Engineer: The target is a cyclic nucleotide-binding domain-containing protein from Bradyrhizobium: MFLFRRNGVGSSARLRSLRSLYRSFIEQNGPEARARRLLRDWLSPDQRAQFDDEGYFEVTGSHTGRRYRIHQGTMGNVLELDEERQPKTGWCFIPERPLAVGDVMLAQKIALETDEAAVLALAHRFSPRLPSLPRVVRRAY

The starting nanobody, numbered sequentially along its chain, is: QVQLQESGGGLVQAGGSLRLSCAVSGITFSRNIFYWYRQAPGKQRELVAIIFPSGLTAYADSAKGRFTISRDNTKNTVYLQMDNLKPEDTAVYYCNAVDFFEQYWGQGTQVTVSS

The predicted pose of the binder on its target:
């Protein structure tokens, strides 16, 4: 289930399952190193290559089939793509407690790929924009 | 080593402007998201603005229309232009990034807006 803040009551069984998963991750090494290693193990070969090359990887939403880029980060790091793979909507998840970066990104990947509608209901939606260029600068092209 | 160093804070009258800078070293600047956060006394730290490697930006509702985040890849510097400042903008402002799965924070720069 999700590691992100919720207003109101969440599913206790899913939270307990998620806590158990994270307990296992933490026990083996330092939290950041183990989280990074585990994320990479869960990435497909294509996702791993993309992450190494670009600093993000793409996932496909389980309900809608939409594409998302997950960048390195814990908040505001997920971009939903349009049909031409251009960013259209941003999604910000606020963790309920400090977590390793890799654990957050893995949770985002799993949630979007297995329970897309539920994870988006918890997220803050935002509209990313290109910065405006001054008209004069554009004419200097 | 990675360093994020904020500057440009200070005391300003309401309605005034400030430009914050975050000088960045030790990471691959062009591949990373950068954030500005702020924390007022007695409040939780809050996200103010985001800038993606592509140049895409996003803002908290309290900052929209007044604040502009930007980046200069030739100077490895992130900026926050703050216009029409209000007393409620008084806070310590922090630059933040994630690189190789590690969080990095600057030391913060104080912004104080007098009425």
């Amino acid at each position: 289930m999700f590691l992100f803040r919720r207003n109101g009551v969440g599913s206790s069984a899913r939270l307990r399952s998620l806590r158990s998963l994270y307990r296992s991750f933490i026990e083996q090494n330092g939290p950041e190193a183990r989280a990074r290693r585990l994320l990479r193990d869960w990435l497909s070969p294509d996702q791993r290559a993309q992450f190494d090359d670009e600093g993000y990887f793409e996932v496909t939403g389980s309900h809608t089939g939409r594409r998302y880029r997950i960048h390195q980060g814990t908040m505001g790091n997920v971009l939903e793509l349009d049909e031409e793979r251009q960013p259209k909507t941003g999604w910000c998840f606020i963790p309920e407690r400090p977590l390793a970066v890799g654990d957050v990104m893995l949770a985002q990947k799993i949630a979007l790929e297995t329970d897309e509608a539920a994870v988006l209901a918890l997220a803050h939606r935002f509209s990313p924009r290109l910065p405006s260029l001054p008209r004069v600068v554009r004419r200097a092209y | 080593q990675v360093q994020l160093q904020e500057s440009g804070g200070g005391l300003v009258q309401a309605g005034g402007s400030l430009r914050l800078s975050c000088a960045v070293s030790g990471i691959t600047f062009s591949r990373n998201i950068f954030y500005w956060y702020r924390q007022a006394p007695g409040k939780q730290r809050e996200l103010v603005a985001i800038i993606f490697p592509s140049g895409l930006t996003a803002y908290a509702d309290s900052a929209k229309g007044r604040f502009t985040i930007s980046r200069d890849n030739t100077k490895n510097t992130v900026y926050l232009q703050m216009d029409n400042l209000k007393p409620e903008d008084t806070a310590v402002y922090y630059c933040n990034a994630v690189d190789f799965f590690e969080q990095y924070w600057g030391q913060g720069t104080q912004v104080t807006v007098s009425s």

Analyst: All structures and binding outcomes here are predictions, with no experimental measurements behind them.

Engineer: Do I to P at position 50 and F to W at position 100 strengthen or weaken the complex?

Analyst: They are predicted to weaken it greatly, so the starting design remains the baseline. There, binder I50 in CDR2 grazes target G76 and F126, while binder F100 in CDR3 hydrogen-bonds through its backbone to target Q72. The mutant has no reliable pose. Proline may distort the strand, but either edit could be responsible.

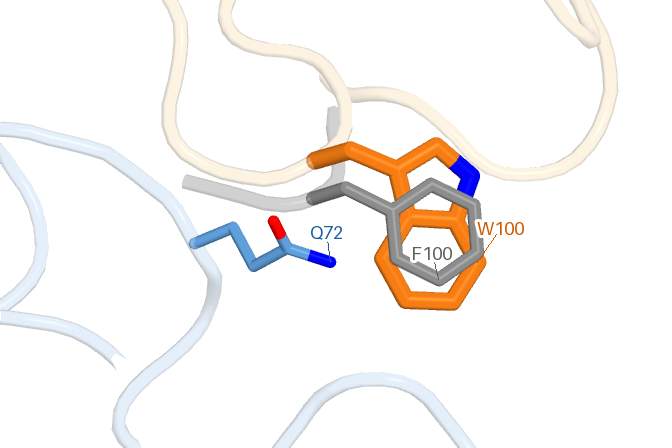
F to W at position 100 beside target Q72, with the old side chain gray, the new one orange and the target blue. Only one of the repeated predictions is pictured each time, with dashes for its possible hydrogen bonds; the discussion ignores those that don't recur across predictions.

Engineer: Could L to F at position 56 and F to W at position 101 boost binding?

Analyst: No, predicted binding falls sharply. Binder L56 in CDR2 rests against target P87, P128, R129 and L130. Binder F101 in CDR3 nestles among target R36, L39, F51, V101, G102 and M105. Larger rings may crowd either site, though the mutant cannot be placed confidently enough to tell.

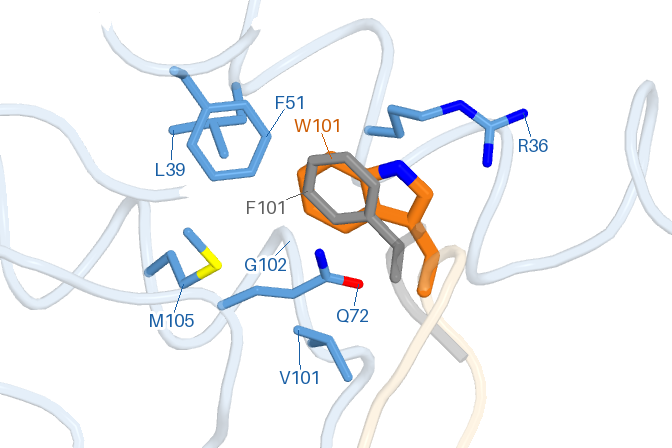
F to W at position 101, with target R36, L39, F51 and M105.

Engineer: If the binder carried T to W at position 57, would it bind more strongly?

Analyst: Yes, modelled binding gets stronger, and this becomes the baseline. This CDR2 residue keeps its backbone pairing with target R129. Threonine's additional hydrogen bond to that backbone gives way to one with the backbone of target L130, and tryptophan lies against R129. Its broad ring plausibly suits arginine's long side chain. Binder I50 also settles against target G76.

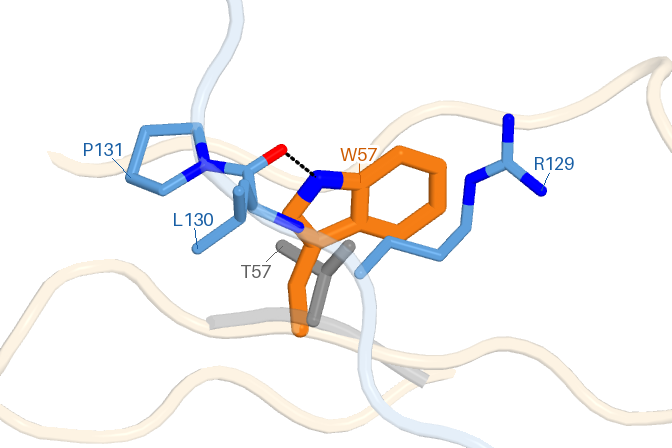
T to W at position 57, with target R129, L130 and P131.

Engineer: Would R to P at position 31 and Y to F at position 35 strengthen the grip?

Analyst: No, the predicted grip is far weaker, with no dependable pose. In CDR1, binder R31 hydrogen-bonds to the backbone of target D52, and binder Y35 touches target M75 and bonds to its backbone. Phenylalanine lacks the hydroxyl, and proline cannot donate a hydrogen bond, so both links may be lost.

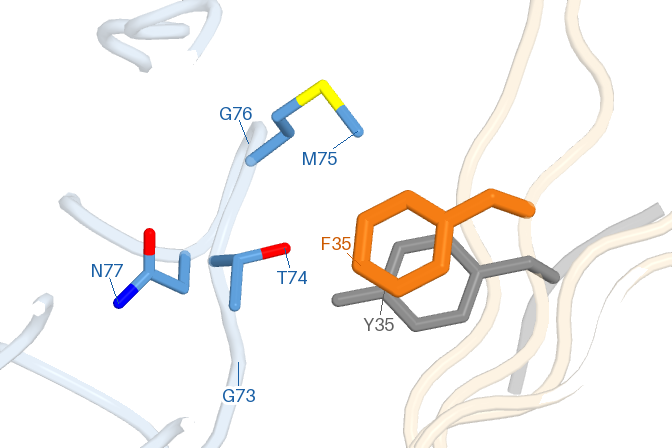
Y to F at position 35, with target G73 through N77.

Engineer: Do I to T at position 50 and D to N at position 99 strengthen or weaken the complex?

Analyst: They weaken it severely in the prediction, leaving its arrangement uncertain. Binder I50 lies against target G76, while binder D99 in CDR3 only brushes target Q72. Threonine offers less nonpolar surface, and asparagine removes a charge that might support the loop, but their effects cannot be separated.

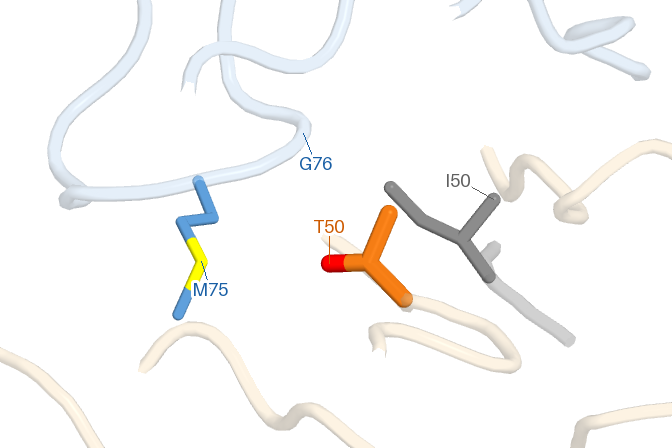
I to T at position 50, with target M75 and G76.

Engineer: Could A to K at position 58 and D to E at position 99 boost binding?

Analyst: No, binding is expected to drop steeply, and no trustworthy pose emerges. Binder A58 in CDR2 sits against target F126, where a long, charged lysine may fit poorly. The faint contact between binder D99 and target Q72 says little about glutamate's effect.

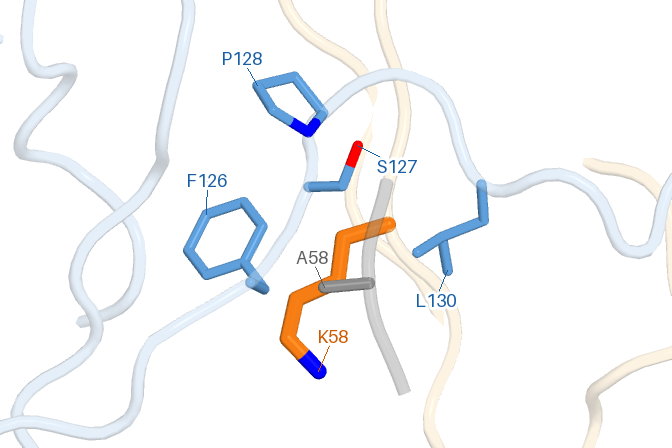
A to K at position 58, with target F126, S127, P128 and L130.

Engineer: With F to I at position 52 and G to R at position 55, would binding get stronger?

Analyst: No, it is predicted to become much weaker, without a clear docking position. In CDR2, binder F52 contacts target H71, L79 and F126, and binder G55 skims target R129 and P131. Isoleucine may not replace the ring's packing, while the new arginine could strain the turn or repel R129.

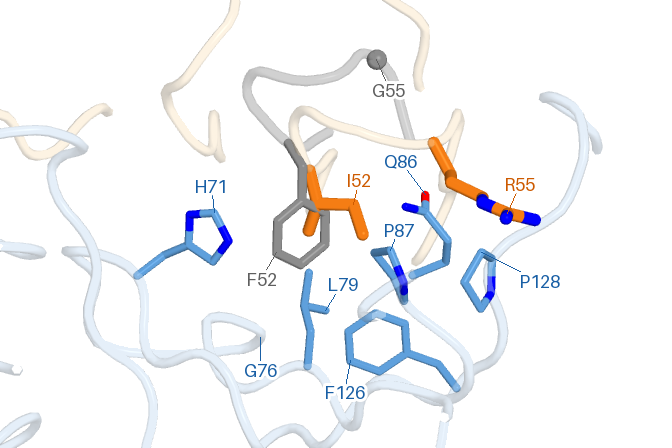
F to I at position 52 and G to R at position 55, with target H71, L79, P87 and F126.

Engineer: Would A to G at position 58 and F to S at position 101 tighten the grip?

Analyst: No, the computed grip is far looser and the pose unreliable. Glycine removes the methyl group touching target F126, and serine removes the ring lodged by target L39 and F51. Lost hydrophobic packing is a likely cause.

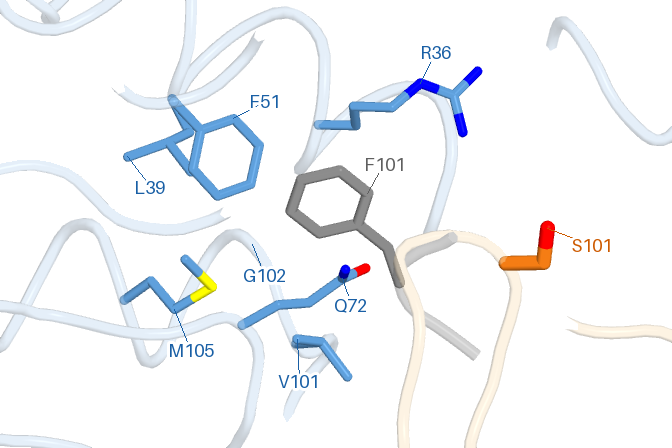
F to S at position 101, overlaid on the baseline pose, with target R36, L39, F51 and M105.

Engineer: Do F to N at position 100 and E to R at position 102 strengthen or weaken the complex?

Analyst: They strengthen the predicted complex, and both CDR3 edits join the baseline. Binder N100 keeps the backbone bond to target Q72. Binder E102 hardly reaches target E32, whereas R102 rests against it and hydrogen-bonds to the backbone of target E27. A positive charge plausibly suits this acidic patch, although neither edit is tested alone. Binder L56 also gains contact with target R129, while binder I50 eases off target G76.

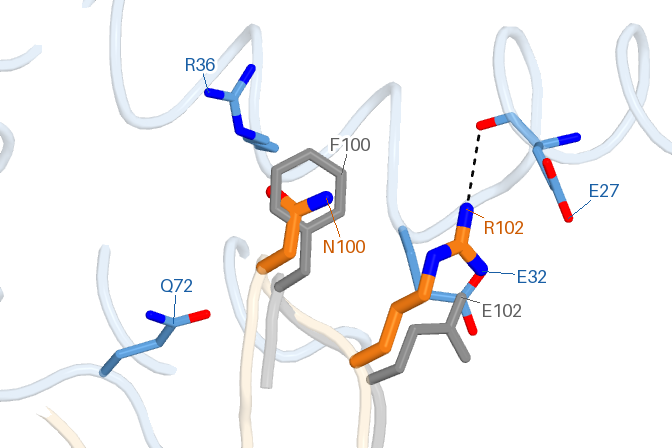
F to N at position 100 and E to R at position 102, with target E27, E32, R36 and Q72.

Engineer: Could N to Y at position 100 boost binding?

Analyst: No, it reduces predicted binding, so asparagine stays. Tyrosine preserves the backbone bond to target Q72 and adds packing against target R36, but binder Q103 loses its hydrogen bond to target T74. Accommodating the ring may disturb the rest of CDR3.

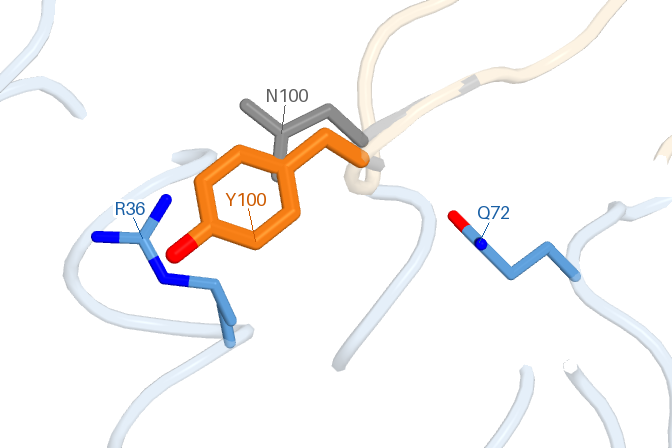
N to Y at position 100, with target R36 and Q72.

Engineer: If the binder carried R to T at position 31 and N to F at position 100, would binding get stronger?

Analyst: No, modelled binding weakens greatly, and the mutant's placement is uncertain. Threonine may be too short to replace binder R31's bond to the backbone of target D52. Earlier baselines dock with F100, making the same backbone bond to target Q72 as N100. That casts suspicion on position 31 without isolating it.

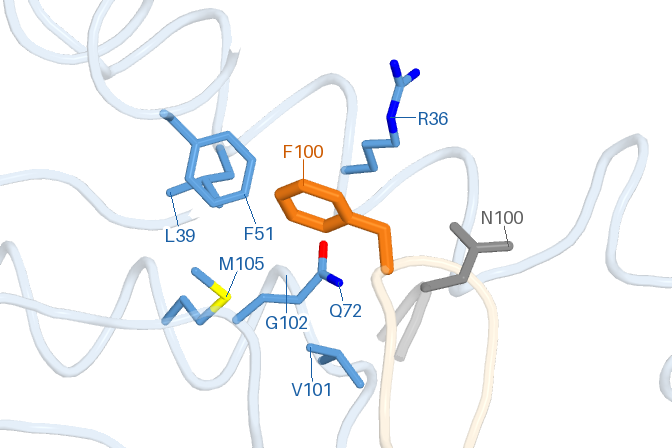
N to F at position 100, with target R36, L39, F51 and Q72.

Engineer: Would I to L at position 33 and F to Y at position 101 strengthen the grip?

Analyst: Yes, the predicted grip strengthens, making this the baseline. In CDR1, binder L33 touches target H71 and N77, just as isoleucine does. Binder Y101 retains contact with target R36, L39 and F51 and its backbone bond to Q72. It trades target V101, G102 and M105 for packing and a hydrogen bond with target R40. The hydroxyl may suit the pocket's polar rim, though leucine could contribute too. Binder R31 and I50 also gain packing against target E54 and G76, respectively.

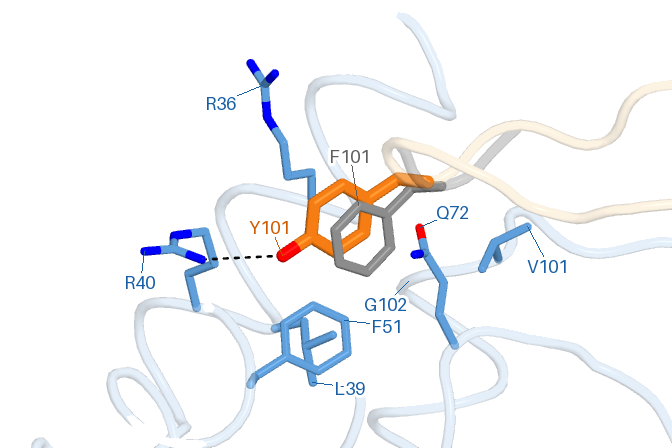
F to Y at position 101, with target R36, L39, R40 and F51.

Engineer: Do G to Y at position 55 and A to W at position 58 strengthen or weaken the complex?

Analyst: They weaken the modelled complex considerably. Binder Y55 leans on target P131, which glycine only grazes, and binder W58 keeps alanine's contact with target F126. However, binder Y35 loses its packing against target M75. The added bulk may unsettle the fit, but these contacts do not fully explain so large a loss.

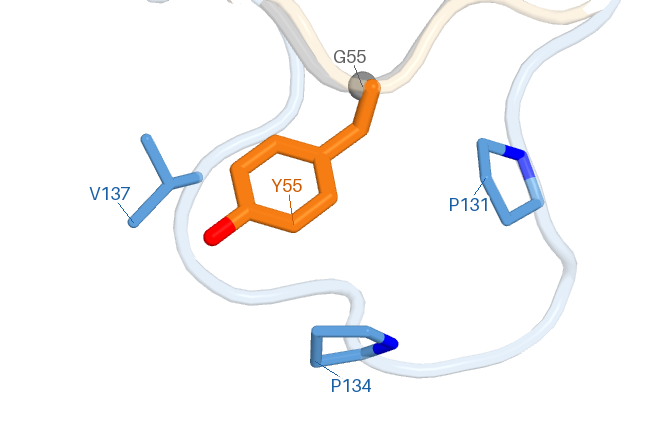
G to Y at position 55, with target P131, P134 and V137.

Engineer: Could V to L at position 98 boost binding?

Analyst: No, binding is expected to decline. Both side chains at this CDR3 position touch target Q72, G73 and V101, but the pose shifts with leucine. That suggests a snug space better matched to valine.

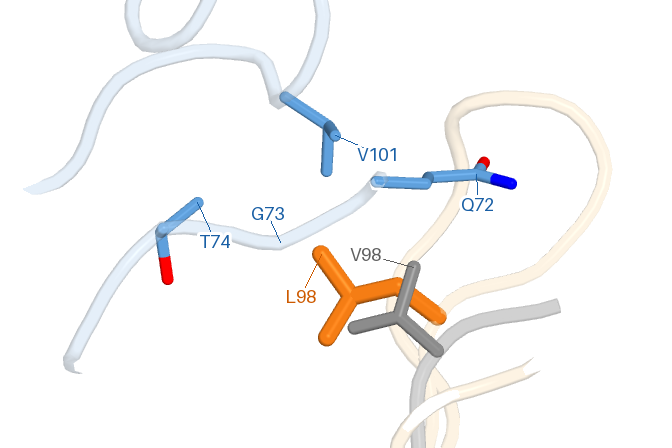
V to L at position 98, with target Q72, G73, T74 and V101.

Engineer: With L to S at position 33 and W to T at position 57, would binding get stronger?

Analyst: No, predicted binding is much weaker. Binder S33 loses leucine's contact with target N77 and scarcely reaches H71. Binder T57 keeps the backbone pairing with target R129 but loses the ring's packing and the bond to target L130. Binder Y35 also stops packing against target M75. The earlier single edit at position 57 suggests that losing tryptophan accounts for part of the drop.

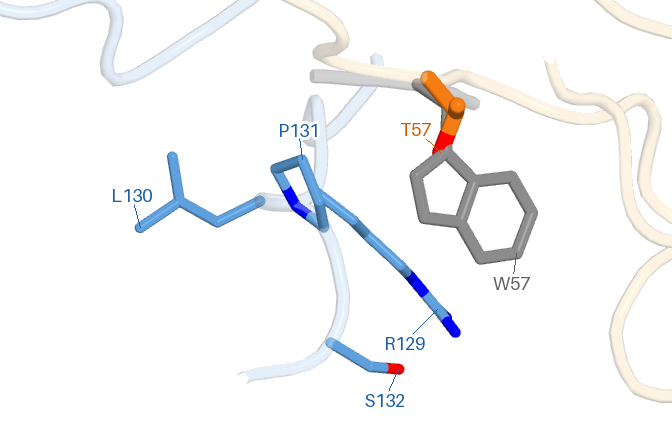
W to T at position 57, with target R129 through S132.

Engineer: Which design is best overall?

Analyst: The current baseline, which is predicted to bind far better than the start. It carries I to L at position 33, T to W at position 57, F to N at position 100, F to Y at position 101 and E to R at position 102: QVQLQESGGGLVQAGGSLRLSCAVSGITFSRNLFYWYRQAPGKQRELVAIIFPSGLWAYADSAKGRFTISRDNTKNTVYLQMDNLKPEDTAVYYCNAVDNYRQYWGQGTQVTVSS

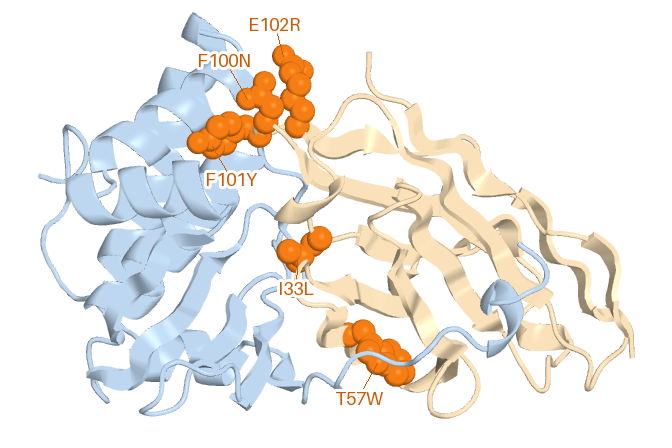
The final complex, with the target pale blue, the binder pale orange and side chains that differ from the start as orange spheres.

Engineer: What does this target want from a binder?

Analyst: In CDR3, the predictions favor compact valine at 98, asparagine over tyrosine at 100, tyrosine at 101 reaching target R40, and arginine at 102 beside target E32, though the last two preferences come from paired edits. The loop's backbone bonds to target Q72, and binder Q103 bonds to target T74.

In CDR2, they favor tryptophan at 57 against target R129, the one gain traced to a single edit. Binder Y59 also engages that arginine, while I50, F52, L56 and small A58 supply nonpolar packing. In CDR1, they favor leucine at 33 and hydrogen-bond donors at 31 and 35 that reach the target's backbone.

They disfavor lengthening the side chain at 98. With less certainty, because the edits come in pairs, they also argue against proline at 31 or 50, bulk at 55 or 58, and serine at 33 or 101.